The starting design is a 125-residue nanobody modelled against a DnaJ domain-containing protein from an Anaerolineae bacterium. All structures and binding effects described here come from computation, not from experiment.

Target sequence: MLQDAKLDIAYKQLGLTRDAVEDDVKSAFRKLARECHPDVSHLPKEEAEHRFRAIIEAYTYIRTTNGW

Starting nanobody: DVQLVESGGGSVQAGGSLRLSCAASGKYSGLKILGWFRQAPGKEREGVAAGLSNVDLTYYADSVKGRFTVSLDNAENTVYLQMNSLKPEDTALYYCAAGRRYHIAALSPSYYDYWGQGTQVTVSS

This is the structural model for those sequences.
């Protein structure tokens, strides 16, 4: 199986390792996405939006790569 | 380049249900958010429900939480709004909208690039 450094980075962005199961990845994504909400986040709005999009990109890459 | 057409509006008694559909044509794969908005006569357009494409995130106005469900069908290029337990206050012209960028709590009209013509929902007591 090919090692994909990009895949490892995506798991790290969700606070996980490659051995995480699908439900762990989904739960981590939903928690991180909720934390970016303006009512919760202490980040400036622009920075929170940037992090939100990065989290989505990581999650989407993991799902696509694993066929989920 | 993206065209949105709503359907499924109509008249129903309070407590009833309706399902709105929005068919997208053109370059659907580039859309990041899809939402439903409504406007009653003399009022400003307000966000009702929104879904973010390719992720399992949805957002709802407080007034419709628990009653309305937004869902996406990529195979049919269609977004739906299931409206249950309808109230006279839900009477409005309902619009489908689509946007090219992800946004947190995507219920602001300013986030959306493409708009449908609207479908009327009338709820009588």
């Amino acid at each position: 199986m090919l090692q994909d450094a990009k895949l490892d980075i995506a798991y790290k962005q969700l606070g996980l390792t490659r051995d995480a199961v699908e439900d762990d990845v989904k739960s981590a994504f939903r928690k991180l996405a909720r934390e970016c909400h303006p009512d919760v986040s202490h980040l400036p709005k622009e920075e929170a939006e940037h992090r939100f999009r990065a989290i989505i990109e990581a999650y989407t890459y993991i799902r696509t790569t694993n066929g989920w | 380049d993206v065209q949105l057409v709503e359907s499924g509006g109509g008249s129903v008694q309070a407590g009833g249900s309706l399902r709105l559909s929005c068919a997208a044509s053109g370059k659907y794969s580039g859309l990041k958010i899809l939402g439903w908005f409504r406007q009653a006569p003399g009022k400003e357009r307000e966000g009702v429900a929104a879904g973010l494409s390719n992720v399992d995130l949805t957002y709802y106005a407080d007034s419709v939480k628990g009653r309305f469900t937004v869902s996406l069908d990529n195979a049919e290029n269609t977004v739906y709004l299931q409206m249950n337990s309808l109230k006279p206050e839900d009477t409005a012209l309902y619009y489908c909208a689509a946007g090219r960028r992800y946004h947190i709590a995507a219920l602001s009209p300013s986030y959306y690039d493409y708009w449908g013509q609207g479908t009327q929902v009338t709820v009588s007591s």

Numbering runs sequentially along each chain, not by an antibody scheme. Two binder loops meet a mostly helical surface. In CDR2, Leu52, Val55 and Leu57 cover a hydrophobic patch around target Phe29 and Phe52, while Asp56 forms salt bridges with target Lys26 and Arg30. In CDR3, Tyr102 lies against target Ile56, and Ile104 reaches target Cys36, His37, Ala48, Glu49 and Phe52. Each mutant is compared with the working design, the best so far.

What does Ile104→Pro do in the binder's CDR3?

Result: Predicted binding is stronger, and this mutant becomes the working design. Proline touches only target Cys36 and Phe52, but its neighbours gain: Tyr102 meets target Phe52, and His103 packs against and hydrogen-bonds to target Glu49. The ring may hold the loop in a favourable shape, outweighing the loss of Asp56's bridge to target Lys26.

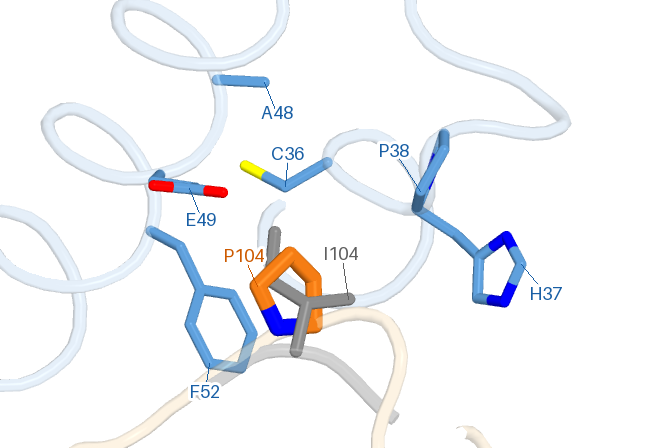
Ile104→Pro near target Cys36, Glu49 and Phe52, with the old side chain gray, the new one orange and target residues blue. Throughout, dashed lines are the polar contacts of just the one model drawn; the discussion ignores those that don't recur across predictions.

How does the binder fare with Leu57→Arg/Tyr59→Leu/Ala105→Lys?

Result: The modelled interface deteriorates sharply, leaving no reliable pose. Leu57 had rested on target Phe29 and Phe52, binder Tyr59 grazed that same Phe52, and Ala105 met target Pro38. Putting charges at two nonpolar contacts is a plausible cause, though the replacements cannot be separated.

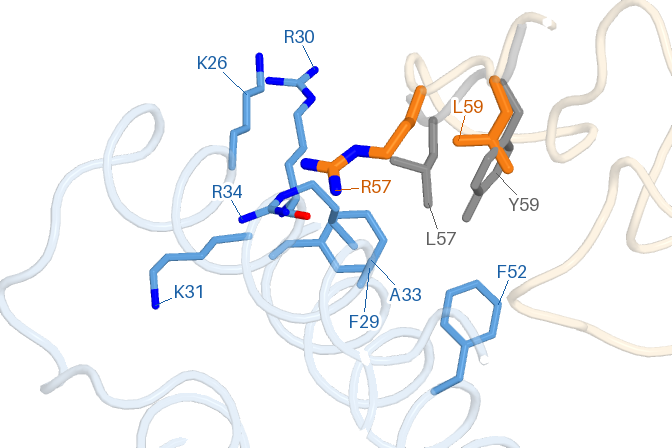
Leu57→Arg/Tyr59→Leu laid onto the earlier pose, near target Phe29, Ala33 and Phe52.

What about His103→Lys/Pro104→Lys/Tyr111→Ser, all in CDR3?

Result: Predicted binding is far weaker, and the binder cannot be placed with confidence. The mutant removes the histidine at target Glu49, the proline at target Cys36 and Phe52, and the tyrosine hydrogen-bonded to target Lys45. Two lysines near a glutamate apparently cannot compensate.

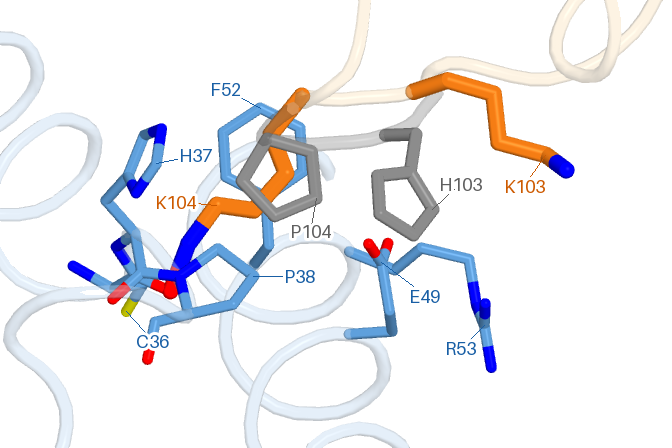
His103→Lys/Pro104→Lys beside target Cys36, Glu49 and Phe52.

What happens when the binder's aromatic ring grows, in Tyr102→Trp?

Result: Predicted binding weakens. Tryptophan keeps the packing on target Phe52 and Ile56 and the backbone hydrogen bond to target Arg53, and now leans on that arginine too. Binder Thr58 also gains a backbone bond to target Arg34. These contacts do not explain the decline.

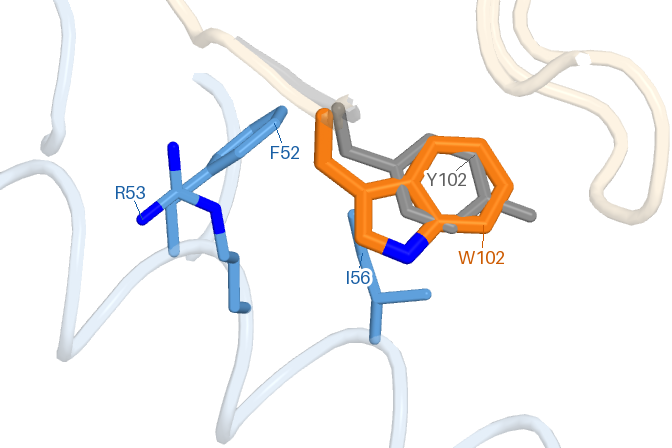
Tyr102→Trp with target Phe52, Arg53 and Ile56.

In CDR2, what follows from Leu52→Arg?

Result: The modelled interface deteriorates severely, and no dependable pose emerges. The leucine had packed against target Phe52. Since this replacement comes alone, it suggests that a long, charged side chain suits this hydrophobic spot poorly.

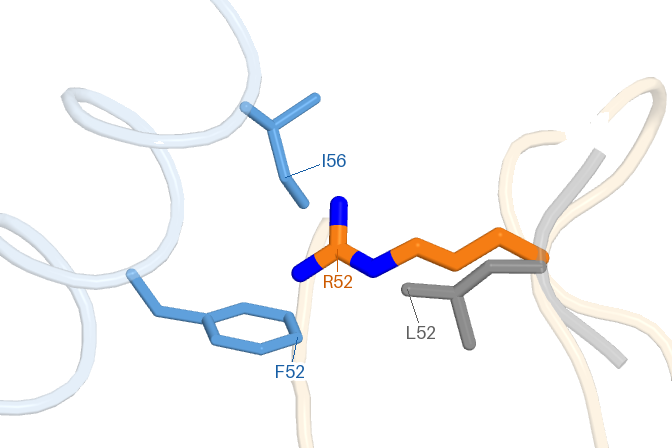
Leu52→Arg laid onto the earlier pose, beside target Phe52 and Ile56.

And what does removing a CDR3 charge with Arg100→Leu do?

Result: Predicted binding is essentially unchanged, so the working design stays. Neither side chain makes a lasting contact with the target, which probably explains the indifference.

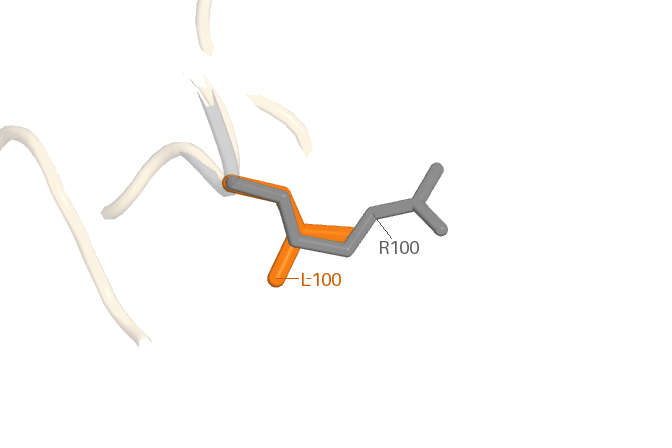
Arg100→Leu, with no target residue close enough to be drawn.

How does CDR3 respond to Arg101→Glu/Ala105→Pro?

Result: Predicted binding is much weaker. Glu101 turns a like-charge encounter with target Arg53 into a salt bridge, and Pro105 trades packing on target Pro38 for a backbone bond to target His37. However, His103 stops packing on target Glu49, and Tyr111 loses its bond to target Lys45. The loop may be repositioned at a cost that the new bridge cannot repay.

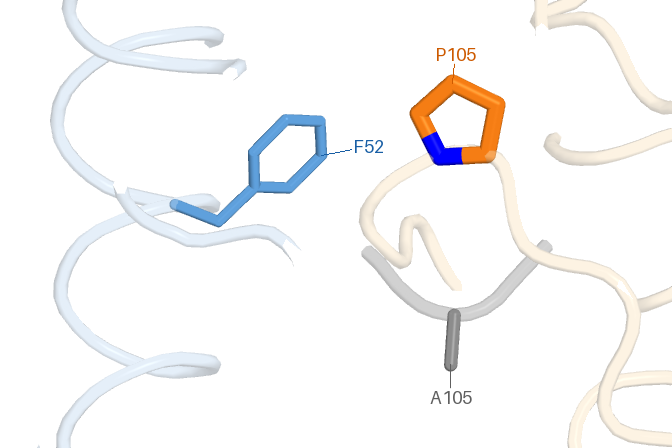
Ala105→Pro, with the old binder laid onto the new pose and target Phe52 drawn.

What comes of shrinking a CDR3 side chain with His103→Ser?

Result: The modelled interface holds about level, and the replacement is not kept. Serine gives up histidine's contacts with target Glu49 and only brushes target Phe52. Meanwhile Pro104 meets Glu49, and Tyr111 switches its hydrogen bond from target Lys45 to Glu49, so other residues seem to take up the slack.

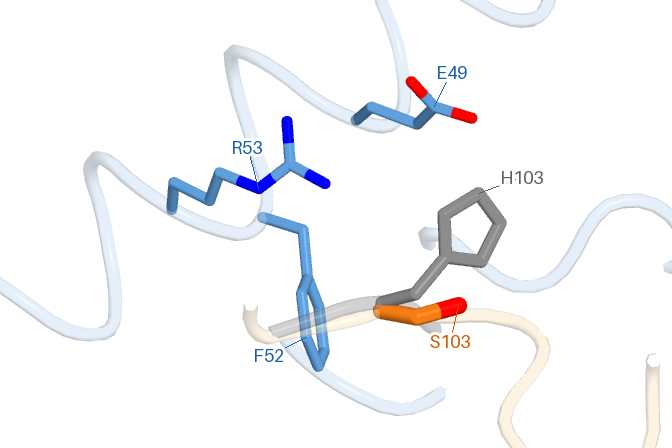
His103→Ser near target Glu49, Phe52 and Arg53.

Where does Pro104→Arg/Ala105→Ser leave the binder?

Result: Its predicted binding is weaker. Arg104 reaches widely, forming a salt bridge with target Glu49 and a hydrogen bond to the backbone of target Cys36, while Ser105 stays on target Pro38. Yet His103 loses its packing on Glu49, and Tyr111 its bond to target Lys45. Extra contacts at 104 may come at the expense of the surrounding loop.

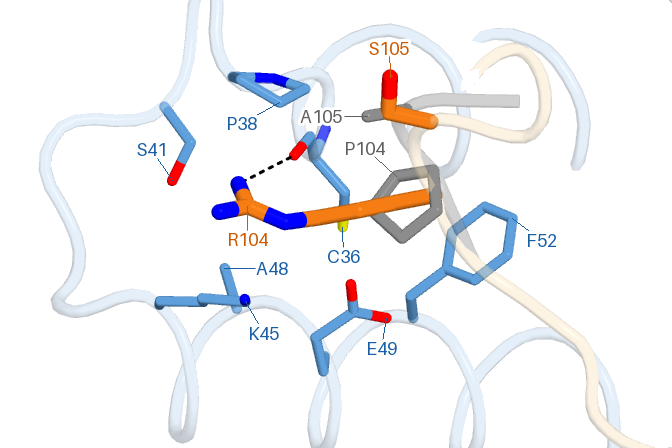
Pro104→Arg/Ala105→Ser among target Cys36, Pro38, Glu49 and Phe52.

What is the effect of the adjacent CDR3 replacements Arg101→Thr/Tyr102→His?

Result: The modelled interface deteriorates. Threonine removes the like charge beside target Arg53, but also most of the packing there. Histidine keeps tyrosine's contacts with target Phe52, Arg53 and Ile56. Lost packing or a smaller, more polar ring could be responsible.

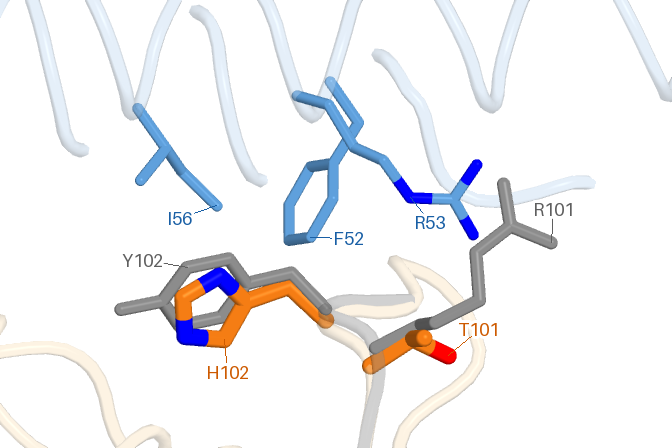
Arg101→Thr/Tyr102→His beside target Phe52, Arg53 and Ile56.

What if both loops change, with Leu52→Phe/Asp56→Tyr/Tyr102→Arg?

Result: Predicted binding weakens drastically, with no credible pose. Two residues that packed on target Phe52 are altered, and the acid paired with target Arg30 disappears. Arg102 would also bring positive charge near target Arg53. Any of these could contribute.

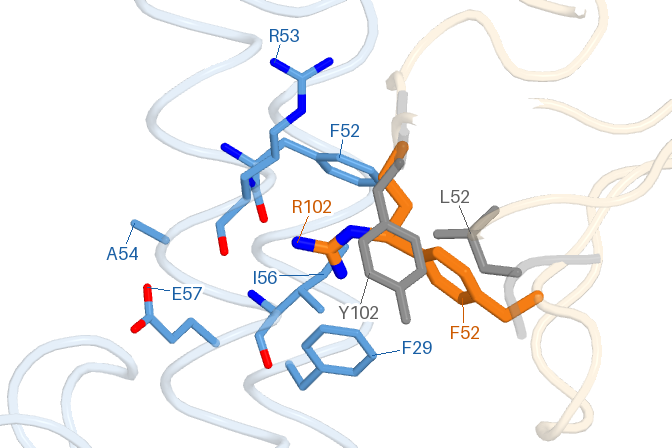
Leu52→Phe/Tyr102→Arg laid onto the earlier pose, near target Phe52, Arg53 and Ile56.

How does Pro104→Leu, a hydrophobic exchange in CDR3, turn out?

Result: The modelled interface deteriorates greatly. Leucine adds target Ala48 and Glu49 to proline's contacts, but Tyr102 leaves target Phe52 and His103 lets go of Glu49. This reverses the neighbours' gains from the first mutant, supporting the idea that proline matters through loop shape.

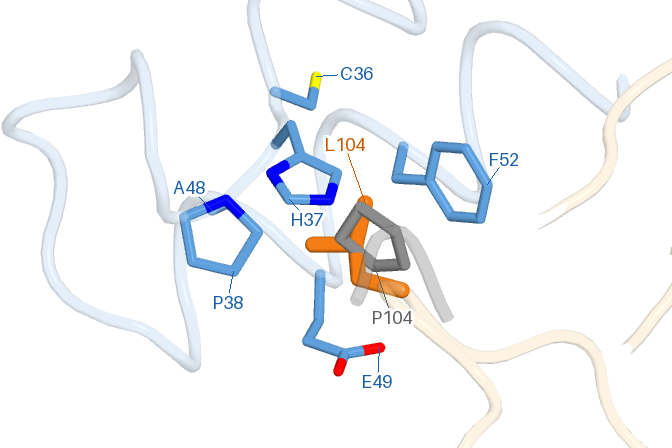
Pro104→Leu with target Cys36, Ala48, Glu49 and Phe52.

What does Leu52→Lys/Val55→Thr do to CDR2?

Result: Predicted binding is far weaker, and the pose becomes uncertain. Leu52 had covered target Phe52, and Val55 had touched target Phe29 and Tyr59. Both replacements bring polar groups to this aromatic patch, and lysine echoes the earlier arginine at 52, although threonine may share the blame.

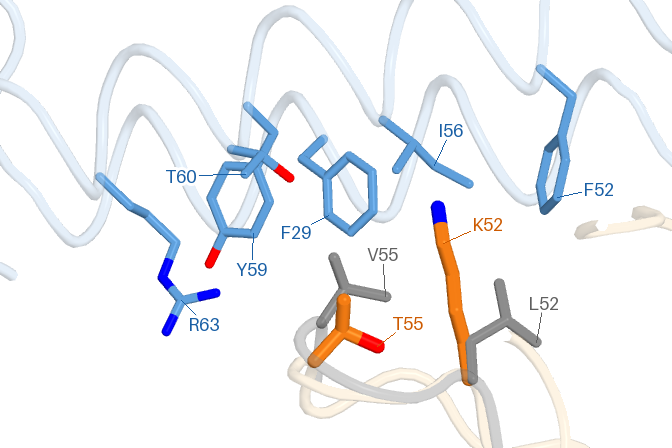
Leu52→Lys/Val55→Thr laid onto the earlier pose, near target Phe29, Phe52 and Tyr59.

And a small polar residue in CDR3, Pro104→Asn?

Result: Weaker binding is predicted. Asparagine makes hydrogen bonds to target Ala33, His37 and Glu49, but Tyr102, His103 and Ala105 lose their packing on target Phe52, Glu49 and Pro38, respectively. Again the neighbours seem to pay for proline's removal.

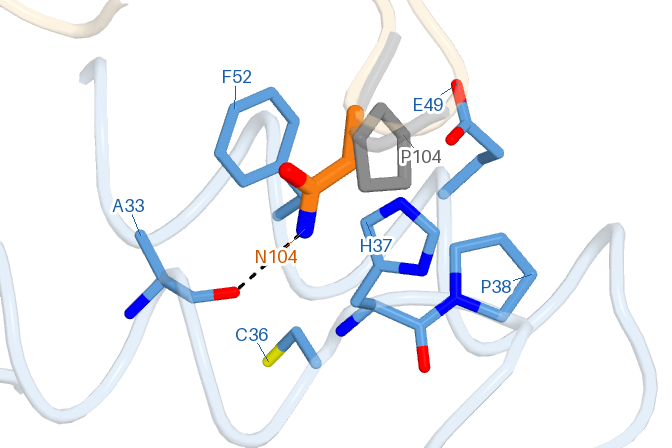
Pro104→Asn near target Ala33, His37, Glu49 and Phe52.

What does the combination His103→Ser/Ala105→Ser/Tyr111→Lys bring to CDR3?

Result: The modelled interface improves, and all three replacements enter the working design. Lys111 exchanges tyrosine's hydrogen bond to target Lys45 for a salt bridge with target Glu49. Ser103 hydrogen-bonds to that glutamate and Pro104 packs against it, while Ser105 only skims the target. Since Ser103 alone made little difference, the bridge is a plausible contributor, but it is not tested separately.

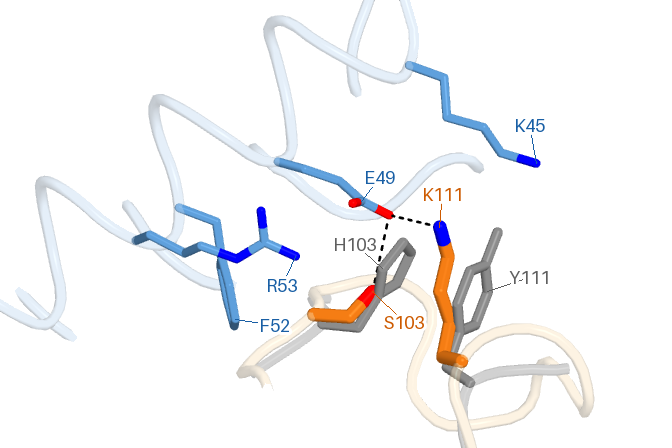
His103→Ser/Tyr111→Lys beside target Lys45 and Glu49.

Back in CDR2, how does Asp56→Trp compare?

Result: Predicted binding becomes weaker. Aspartate held target Arg30 through both a salt bridge and a backbone hydrogen bond, whereas tryptophan finds no stable partner. This site appears to reward complementary charge over bulk.

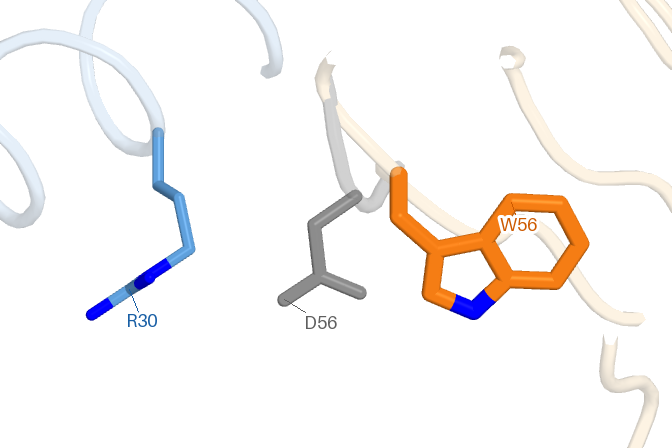
Asp56→Trp near target Arg30.

What happens in CDR3 with Ser105→Phe/Lys111→Arg?

Result: Predicted binding is stronger, and the pair is carried forward. Where serine made only glancing contact, phenylalanine lies against target Pro38, Lys45, Ala48 and Glu49, presumably covering their nonpolar portions. Arg111 keeps the salt bridge to Glu49 and adds packing against it. Either or both may supply the gain.

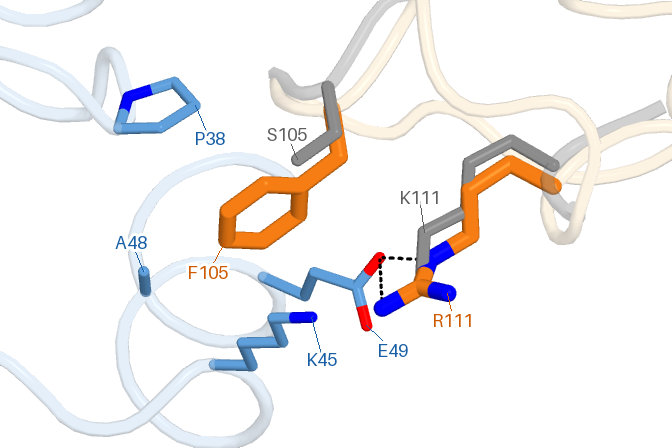
Ser105→Phe/Lys111→Arg with target Pro38, Lys45, Ala48 and Glu49.

How does the binder take the three aromatics of Asn54→Trp/Asp56→Tyr/Pro104→Phe?

Result: The modelled interface deteriorates markedly. Trp54 loses asparagine's backbone bond to target Arg63, and Tyr56 keeps the backbone bond to target Arg30 but not the salt bridge. Phe104 spreads over more of the target, yet binder Leu57, Tyr59 and Tyr102 lose packing on target Ala33, His37 and Phe52, respectively. The added bulk may unseat both loops.

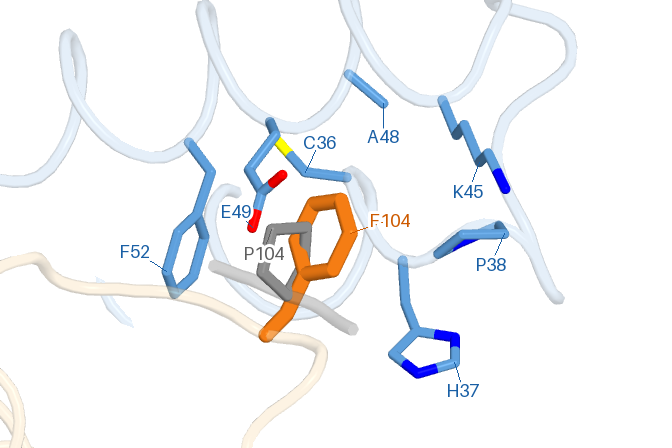
Pro104→Phe among target Cys36, His37, Glu49 and Phe52.

The best design overall carries His103→Ser/Ile104→Pro/Ala105→Phe/Tyr111→Arg. Its predicted binding is far stronger than the starting design's, although confidence in its modelled interface is only moderate.

Final nanobody: DVQLVESGGGSVQAGGSLRLSCAASGKYSGLKILGWFRQAPGKEREGVAAGLSNVDLTYYADSVKGRFTVSLDNAENTVYLQMNSLKPEDTALYYCAAGRRYSPFALSPSRYDYWGQGTQVTVSS

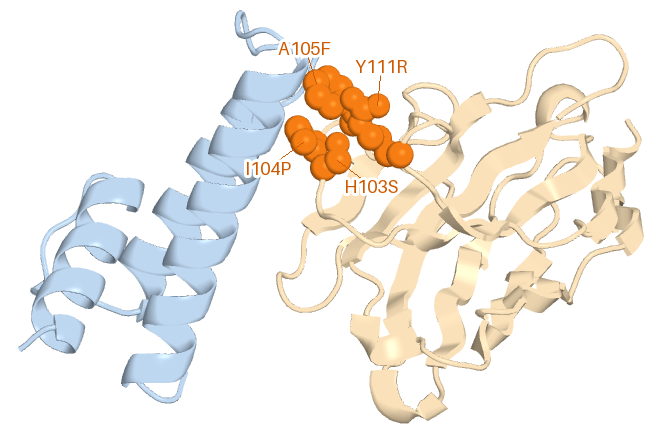
The final complex, with the target pale blue, the binder pale orange and side chains that differ from the start as orange spheres.

So what does this target want? The predictions favor hydrophobic cover around target Phe29 and Phe52, supplied by binder Leu52, Val55, Leu57 and Tyr102, with tyrosine preferred to tryptophan at 102. They favor proline at 104, apparently for how it positions its neighbours. At the edges, they favor an acid at 56 facing target Arg30 and a base at 111 facing target Glu49, accompanied by a small hydrogen-bonding residue at 103 and an aromatic ring at 105. The support for those last three comes from combined replacements.

The predictions argue against charge in the hydrophobic patch, especially at binder position 52, against trading Asp56 for an aromatic residue, and against replacing Pro104 to gather more contacts. On this surface, a new contact appears to be worth little if it loosens the residues around it.